Recognition of an acidic helix-strand edge by an antibody Fv

The target is a DUF503 domain-containing protein from Anaerobium acetethylicum, and the site considered here poses a problem of mixed chemistry. Acidic side chains crowd the end of a helix, the loop after it and the start of a strand, while the same strand also exposes greasy residues. A binder must therefore answer negative charge and cover hydrophobic surface at once. The binder is an antibody Fv, and residues are numbered sequentially along each chain shown.

Target sequence: MVTGTAKITMYAPWVHSLKEKRMIVKSVCAKVRNKFNVSISEVEEQDTHQSIVLGLACVTGDAAFADRVIDHVLNFIEEITEAEIVDVKRELL

Starting VH and VL: VH: EVQLQQSGPVLVKPGASVKISCKASGYVFIFSQMHWVRQSNGKSLEWIGRISPINGETSYKHNFKDKASLTVDKSSSTAYMELHSLTSEDSAVYYCARKSLSYWGQGTTLTVSS VL: QAVVTQESALTTSPGETVTLTCRSSTGAVTEDHFANWVQEKPDHLFTGLIAGTSIRNPGVPARFSGSLIGDKAALTITGAQTEDEAIYFCALAFDDVRVFGGGTKLTVL

Predicted starting complex, target first:
């Protein structure tokens, strides 16, 4: 059993309220969960309005497949939001 | 400051292939998709496709699927577009553009003449 | 195949408010079409103005704004200036592909 994780740091410079930021987070997480069999949520910076930090996890039987899933989720996030990915820390457990 | 520097103008004969480069600086290359667009003599813009530097995943407009091949070199922060089986209809100015079409390269003029 | 339609030309005067529109053959333009607005100035100088319908790119003057008006994406220039004379393209996303409109030539007299 392999658990793939990623901590995804994003930046949304146009956002000026926590309400607007939380709408982006909610939308991104819902769309990712709808397309992929993964767990995703905001895990840090919940009280800032321009920083978004998402935690992603998937469970597979194959380490290479876990990495491919993470890559596909990152590409999908890039397509569905104007928020910029600025850092990704990923790990196989 | 985001900059996209493209390779110089190209003159080729019909049937040739060409590879256009787009060197990026001023942002984290691997986390941002690169788009390719052309402008033909009629002033219209056509979206060709995009590439994700993370894993080389591509998407193409249907009519360019067999015409263009997009690649990246992560180590040099450079995106490439190879154009195949060129005809005079492919003569245009070709641009790379960063995600959201926010920043554009200076363009590469391709002339295909017999 | 989706067709994206823009006005071919518009004329305005310095200080006036002008609105450019972007329509889809497939129906109403929504936030999920991620409308882009791009400015072309002489010598093929392209600058992205608006992304995601309404998000102004860094360094773009505040007089440029993007919105949805009725079934269309719109670019509004509030207080047009002579340097705003340019060609303006919109692009809409349809799933994983993008389609450009034909461009609007804006003249500022």
């Amino acid at each position: 059993m392999v658990t793939g994780t990623a901590k995804i740091t994003m930046y949304a410079p146009w956002v000026h309220s926590l309400k607007e930021k939380r709408m982006i987070v909610k939308s991104v997480c819902a769309k990712v969960r709808n397309k992929f069999n993964v767990s995703i949520s905001e895990v840090e910076e919940q009280d800032t309005h321009q920083s978004i930090v998402l935690g992603l996890a998937c469970v597979t039987g194959d380490a290479a497949f876990a990495d491919r899933v993470i890559d596909h989720v990152l590409n999908f996030i890039e397509e569905i939001t104007e928020a910029e990915i600025v850092d990704v820390k990923r790990e196989l457990l | 400051e985001v900059q996209l520097q493209q390779s110089g103008p190209v003159l080729v004969k019909p049937g040739a292939s060409v590879k256009i480069s787009c060197k990026a600086s001023g942002y984290v290359f691997i986390f941002s998709q690169m788009h390719w667009v052309r402008q033909s003599n009629g002033k219209s813009l056509e979206w060709i496709g995009r590439i994700s530097p993370i894993n080389g995943e591509t998407s193409y407009k249907h009519n360019f699927k067999d015409k263009a091949s997009l690649t990246v070199d992560k180590s040099s922060s450079t995106a490439y577009m190879e154009l195949h089986s060129l005809t005079s209809e492919d003569s245009a100015v070709y641009y790379c553009a960063r995600k959201s079409l926010s920043y554009w390269g200076q363009g590469t003029t391709l002339t295909v003449s017999s | 195949q989706a067709v994206v339609t823009q006005e071919s030309a518009l004329t305005t005067s310095p200080g006036e408010t002008v609105t450019l529109t972007c329509r889809s053959s497939t129906g109403a333009v929504t936030e999920d079409h991620f409308a882009n607005w791009v400015q072309e100035k002489p010598d093929h100088l392209f600058t992205g103005l608006i992304a995601g319908t309404s998000i102004r790119n860094p360094g773009v003057p505040a007089r440029f704004s993007g919105s949805l008006i009725g079934d269309k994406a719109a670019l509004t220039i509030t207080g047009a200036q002579t340097e705003d004379e340019a060609i303006y393209f919109c692009a809409l996303a349809f799933d994983d592909v993008r389609v450009f409109g034909g461009g609007t030539k804006l003249t500022v007299l």

All structures and all binding effects described here are computational predictions; nothing has been measured in the laboratory. In the starting model, F31 of VH lies on target residues I85, V86, D87 and V88. VH R50, R98 and K99 form salt bridges with E79, E84 and E78, while VL contributes F34 against I80 and I55 against W14 and E82. This design is the first reference, and each mutant is compared with the reference current at that point.

The first mutant carries VH N55->Y and VH R98->Y. It is predicted to bind much more weakly than the reference, which is retained. N55 touches target D71 and hydrogen-bonds to N75, and R98 pairs with E84; neither tyrosine is placed with confidence. A plausible reason is that tyrosine cannot replace the positive charge facing E84, although the two changes are not separated.

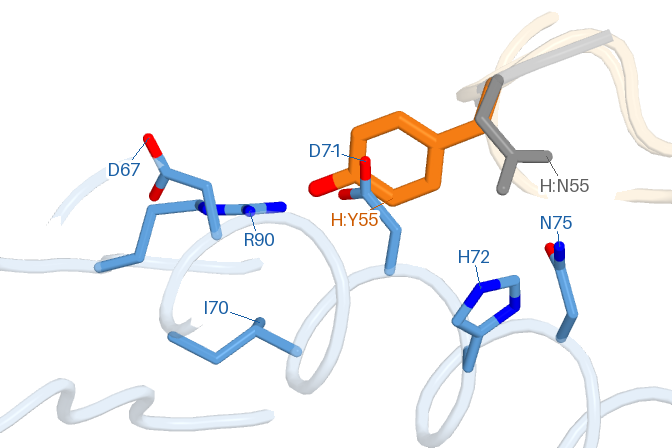
VH N55->Y is laid onto the earlier design's pose near target D71 and N75, with the old side chain gray, the new one orange and the target blue. Here and below, any dashes link polar atoms that lie close in one sampled model; a bond that most other predictions lack is treated as absent in the text.

The second mutant combines VH R98->K with VH K99->Q. Binding is again predicted to be much weaker, and the reference stands. K98 now pairs with target E82 instead of E84. Q99 still hydrogen-bonds to the backbone of T81 and A83, but its neutral side chain cannot keep the salt bridge to E78, which may contribute to the loss. The pose also shifts, and VH I54 and N55 lose their contacts with D71.

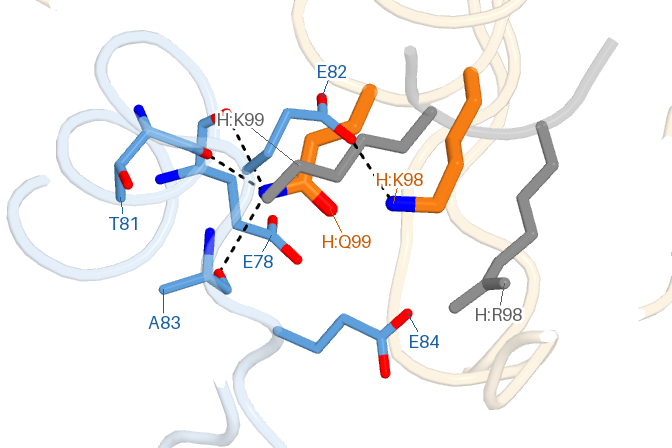
VH R98->K and K99->Q are shown beside target E78, E82 and E84.

In the third mutant, VH F31->V is joined by VH R50->F. This pair is predicted to bind much more weakly, so the reference is unchanged. The phenylalanine at 31 covers the strand from I85 to V88, and R50 pairs with E79. Neither new side chain has a reliable placement. One likely cost is the exchange of a charged partner for E79 for a neutral ring, but the smaller valine may matter as much.

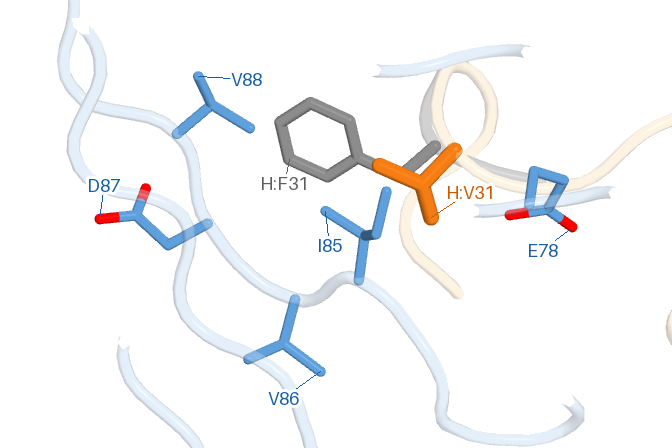
VH F31->V is laid onto the earlier design's pose beside target I85, V86, D87 and V88.

The fourth mutant has VH S100->T and VL F34->W. It is predicted to bind more weakly than the reference, though not drastically so, and is not carried forward. T100 keeps the hydrogen bond to target E82, and W34 still covers I80 while adding contact with E79. Only the touch between VH N55 and D71 disappears. These contacts do not account for the result; the bulk of tryptophan is one possible factor.

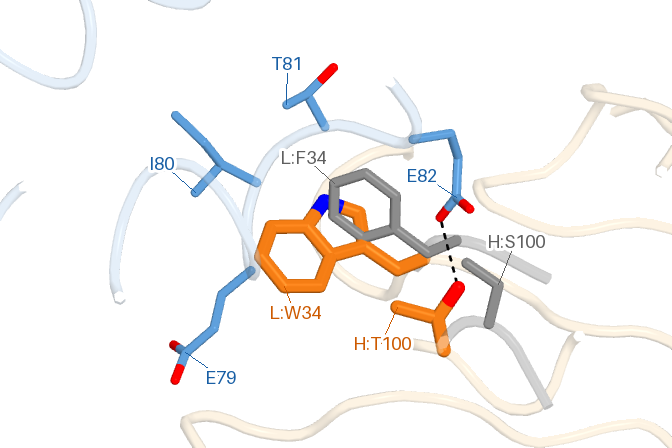
VL F34->W and VH S100->T are shown near target E79, I80 and E82.

VH K99->Y and VL S54->N make up the fifth mutant. The prediction is much weaker binding, and the reference remains in place. K99 pairs with target E78, hydrogen-bonds to the backbone of T81 and A83, and lies against E82; Y99 cannot be positioned reliably. VL S54 has no lasting contact to lose. Suspicion therefore falls on position 99, where tyrosine lacks lysine's charge, but the pair does not prove it.

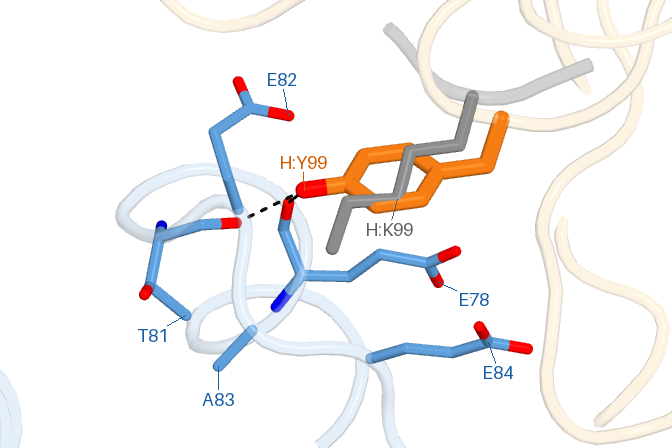
VH K99->Y is shown beside target E78, T81, E82 and A83.

The sixth mutant carries VH I54->K and VH E57->S. Predicted affinity falls far below that of the reference, which is kept. I54 rests on target D71 and L74; E57 hydrogen-bonds to N75 but also sits near the like-charged E79. Removing that acid brings no net benefit here. Lysine may be a poor substitute for isoleucine against the greasy L74, but with neither new side chain confidently placed, the cause stays open.

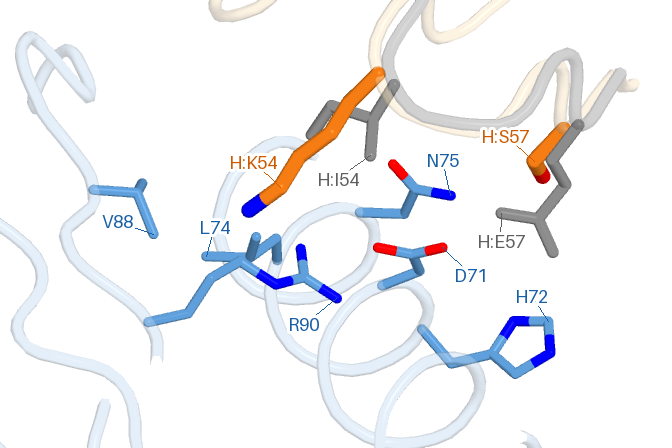
VH I54->K and E57->S are laid onto the earlier design's pose near target D71, L74 and N75.

The seventh mutant pairs VH R50->E with VH I54->W. It, too, is predicted to bind much more weakly, leaving the reference as it was. R50 forms a salt bridge with target E79, whereas glutamate would bring a second negative charge to that acid, and repulsion is the likely penalty. The model gives no dependable position for E50 or W54, so the part played by the larger side chain at 54 is unknown.

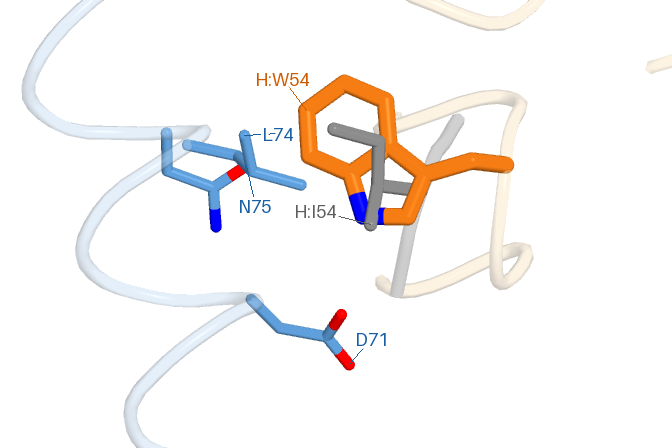
VH I54->W is shown near target D71, L74 and N75.

The eighth mutant introduces VH S102->R and VL P58->K. It is predicted to bind more tightly and becomes the new reference. Neither original residue has a lasting target contact. R102 now pairs with target E82 and hydrogen-bonds to the backbone of E78 and E79, while K58 lies against W14. The positive charge of R102 plausibly suits this acidic patch. The pose shifts as well: VH S32 and Q33 gain hydrogen bonds to E78 and N75, while R50 loses its salt bridge with E79. The improvement belongs to the pair, not demonstrably to either member.

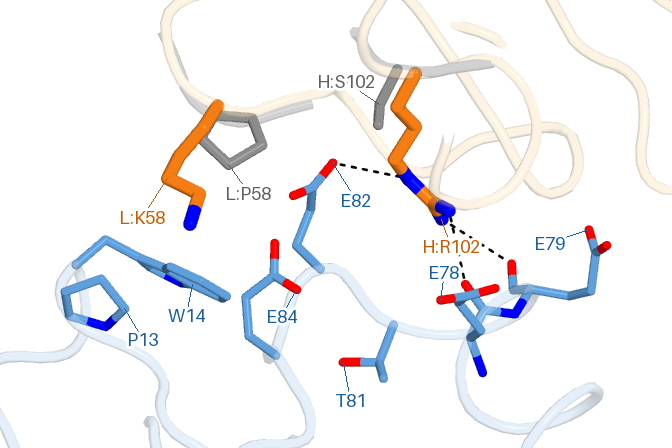
VH S102->R and VL P58->K are shown near target W14, E78, E79 and E82, with the old binder laid onto the new pose.

The ninth mutant has VH S32->H and VH Q33->R. Its binding is predicted to be weaker than that of the new reference, which is kept. H32 exchanges a hydrogen bond to target E78 for contacts with E84 and I85, including hydrogen bonds to E84 and to the backbone of I85. R33 still touches N75, but the hydrogen bonds that Q33 makes to N75 and, through its own backbone, to E78 are gone. The new arginine finds no acidic partner, which may explain part of the loss.

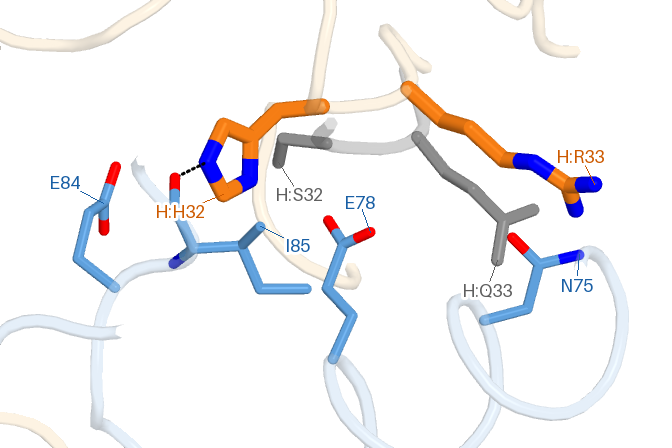
VH S32->H and Q33->R are shown beside target N75, E78, E84 and I85.

The tenth mutant combines VH S52->K with VL K58->Y. Tighter binding is predicted, and this design replaces the reference. S52 has no lasting contact in the previous reference, whereas K52 hydrogen-bonds to target N75. Y58 keeps the contact with W14 and extends to E82. An aromatic ring is a natural neighbor for tryptophan, a plausible contribution to the gain, although the two substitutions are not tested apart. VH N55 loses a hydrogen bond to D71 without cancelling the predicted improvement.

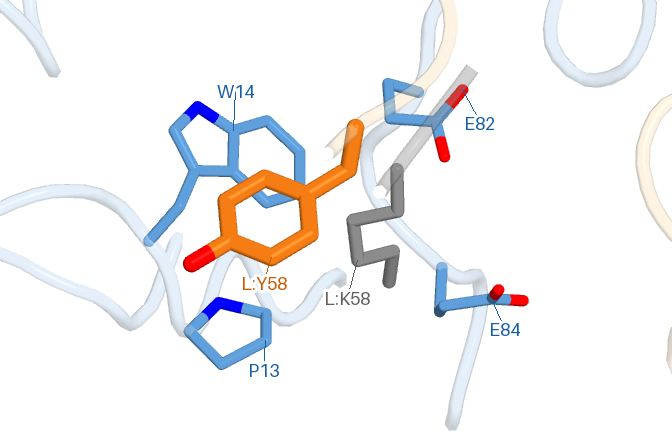
VL K58->Y is shown beside target W14 and E82.

The eleventh mutant carries VH S100->D and VL F34->W. It is predicted to bind much more weakly, and the reference is unchanged. S100 hydrogen-bonds to target E79; D100 instead places like charge near it, and repulsion probably contributes. W34 keeps E79 and I80 but loses F76. Elsewhere, K52 of VH lets go of N75 and D32 of VL loses its salt bridge with K35. Tryptophan has now accompanied a loss twice, each time with a change at VH 100.

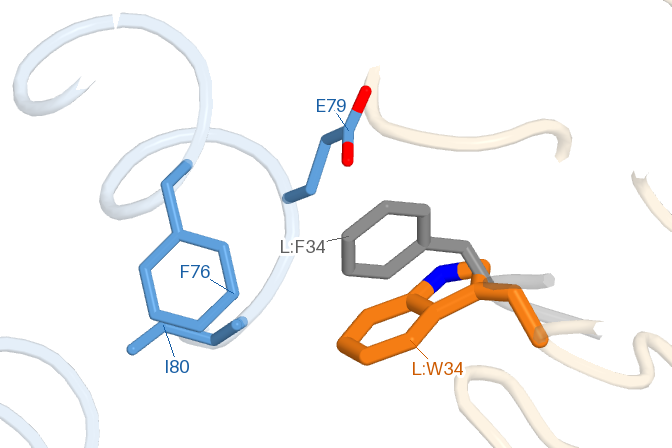
VL F34->W is shown among target F76, E79 and I80.

In the twelfth mutant, VH F31->M appears with VH Y103->E. The pair is predicted to bind more weakly than the reference and is set aside. M31 retains target I85, V86 and D87 but no longer reaches V88. Y103 hydrogen-bonds to E82, while E103 makes no lasting contact; an acid is an unlikely partner for another acid. VH K99 gains a salt bridge with E84, yet this does not rescue the predicted affinity.

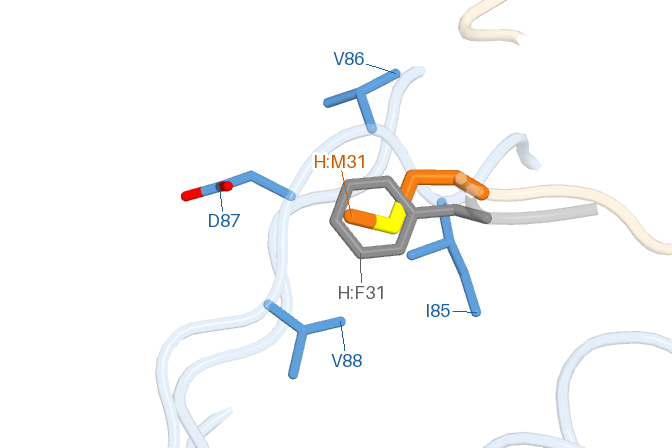
VH F31->M is shown beside target I85, V86, D87 and V88.

The thirteenth mutant has VH F31->Y and VL F34->L. It is predicted to bind about as tightly as the reference, which stays in place. Y31 preserves all four strand contacts and adds hydrogen bonds to target D87 and to the backbone of V88. L34 keeps E79 but loses F76 and I80. The polar gain at 31 may offset the smaller contact at 34, though the paired result cannot confirm such a balance.

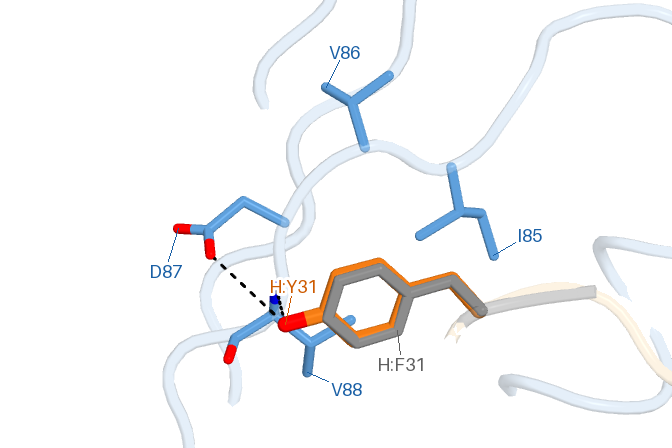
VH F31->Y is shown beside target I85, V86, D87 and V88.

VH F31->V returns in the fourteenth mutant, now with VL G52->E. Predicted binding is much weaker, and the reference is retained. V31 touches target L74, E78 and I85 but gives up V86, D87 and V88, as might be expected of a smaller side chain. VH Q33 loses its hydrogen bonds to N75 and E78, and K52 loses N75. E52 of VL lies on I80; its added negative charge cannot be excluded as a contributor.

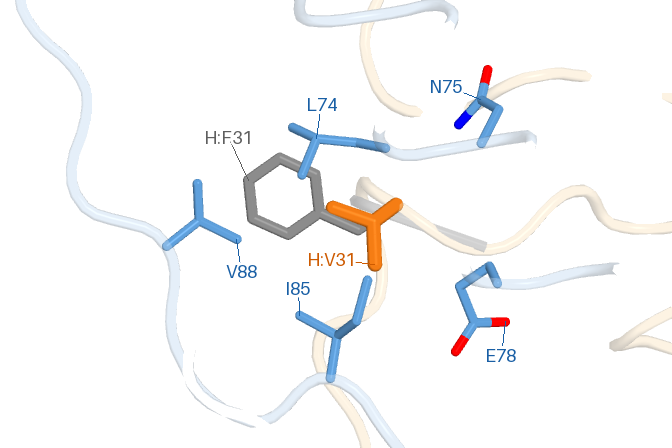
VH F31->V is shown near target L74, E78 and I85, with the old binder laid onto the new pose.

The fifteenth mutant combines VH K99->T with VL R98->K. It is predicted to bind much more weakly, so the reference persists. T99 merely grazes target E78, losing the hydrogen bonds to the backbone of T81 and A83 and the contacts with E82 and E84. The shorter, uncharged side chain is a likely reason. VL K98 preserves the salt bridge with E79, which makes it a less obvious culprit. The separate R98 of VH, however, loses its pairing with E84.

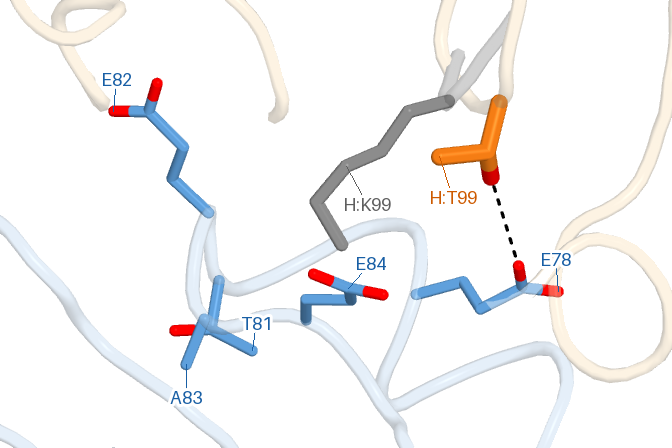
VH K99->T is shown beside target E78, T81, E82, A83 and E84.

The sixteenth mutant carries VL F34->Y and VL N57->S. No appreciable change in affinity is predicted, and the reference is not replaced. Y34 remains against target F76 and E79 but leaves I80, while residue 57 makes only marginal contact with E82 either way. Tyrosine retains an aromatic ring, which may be why the exchange is tolerated.

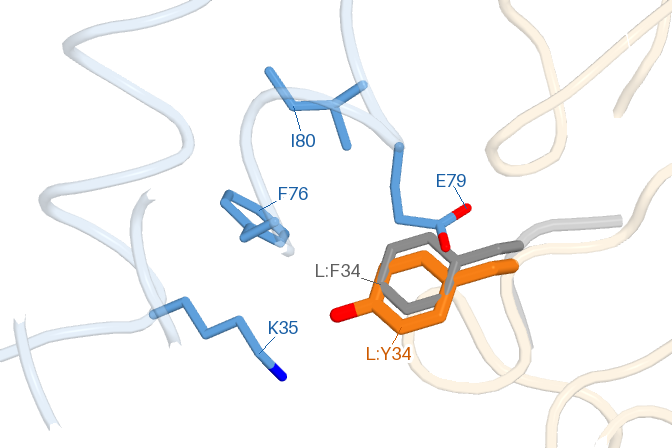
VL F34->Y is shown near target K35, F76, E79 and I80.

The seventeenth mutant has VH K52->S and VH R102->S. It is predicted to bind much more weakly than the reference, which therefore stands. S52 still hydrogen-bonds to target N75, but S102 makes no lasting contact, so the salt bridge with E82 and the hydrogen bonds to the backbone of E78 and E79 vanish. Loss of positive charge at 102 is the likelier explanation, though the pair leaves it unproven. A regained salt bridge between VH R50 and E79 does not compensate.

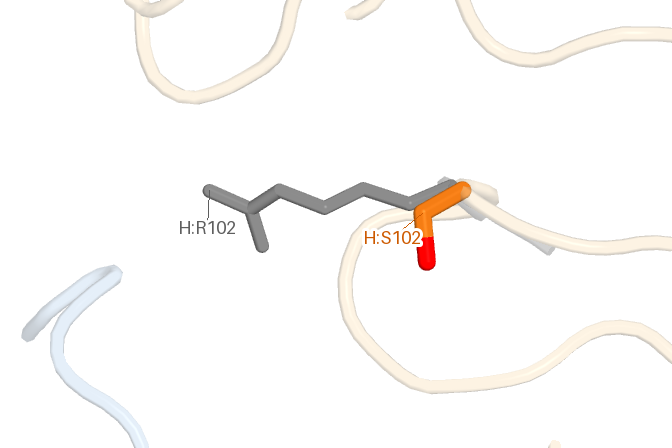
VH R102->S is shown with the old binder laid onto the new pose, where no target residue is close enough to be drawn.

The best design is thus the tenth mutant, which differs from the start by VH S52->K, VH S102->R and VL P58->Y. It is predicted to bind much more tightly than the starting Fv.

Final VH and VL: VH: EVQLQQSGPVLVKPGASVKISCKASGYVFIFSQMHWVRQSNGKSLEWIGRIKPINGETSYKHNFKDKASLTVDKSSSTAYMELHSLTSEDSAVYYCARKSLRYWGQGTTLTVSS VL: QAVVTQESALTTSPGETVTLTCRSSTGAVTEDHFANWVQEKPDHLFTGLIAGTSIRNYGVPARFSGSLIGDKAALTITGAQTEDEAIYFCALAFDDVRVFGGGTKLTVL

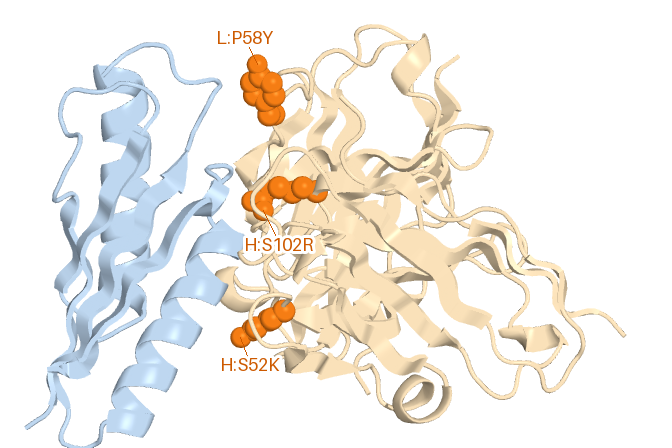
The whole final complex shows the target in pale blue and the binder in pale orange, with side chains that differ from the start as orange spheres.

Taken together, the predictions favor a binder that brings positive charge to the acidic edge and a broad aromatic surface to the strand. In VH, arginine at 98 and 102 and lysine at 99 engage target E84, E82 and the backbone from E78 to A83. Every mutant altering one of these three is predicted to bind much more weakly, except the one that introduces R102, but a second change is always present. VH 31 favors phenylalanine or tyrosine over target I85 to V88; methionine and especially valine accompany losses.

Around this core, the predictions favor small or polar side chains that hydrogen-bond: S32 and S100 toward the helix end, Q33 and K52 toward N75, and Y103 toward E82. In VL, tyrosine at 58 suits W14, and a basic residue at 98 can pair with E79. Position 34 appears tolerant of phenylalanine, tyrosine or leucine, whereas tryptophan accompanies weaker predicted binding both times.

New acids facing E79 or E82 are best avoided, as the mutants with E50, D100 and E103 in VH suggest. Acid is not excluded everywhere, since VL D32 pairs with target K35. VH 54, 55 and 57 also appear sensitive, but their replacements lack reliable placements and always come in pairs, so the predictions advise caution there rather than a firm rule.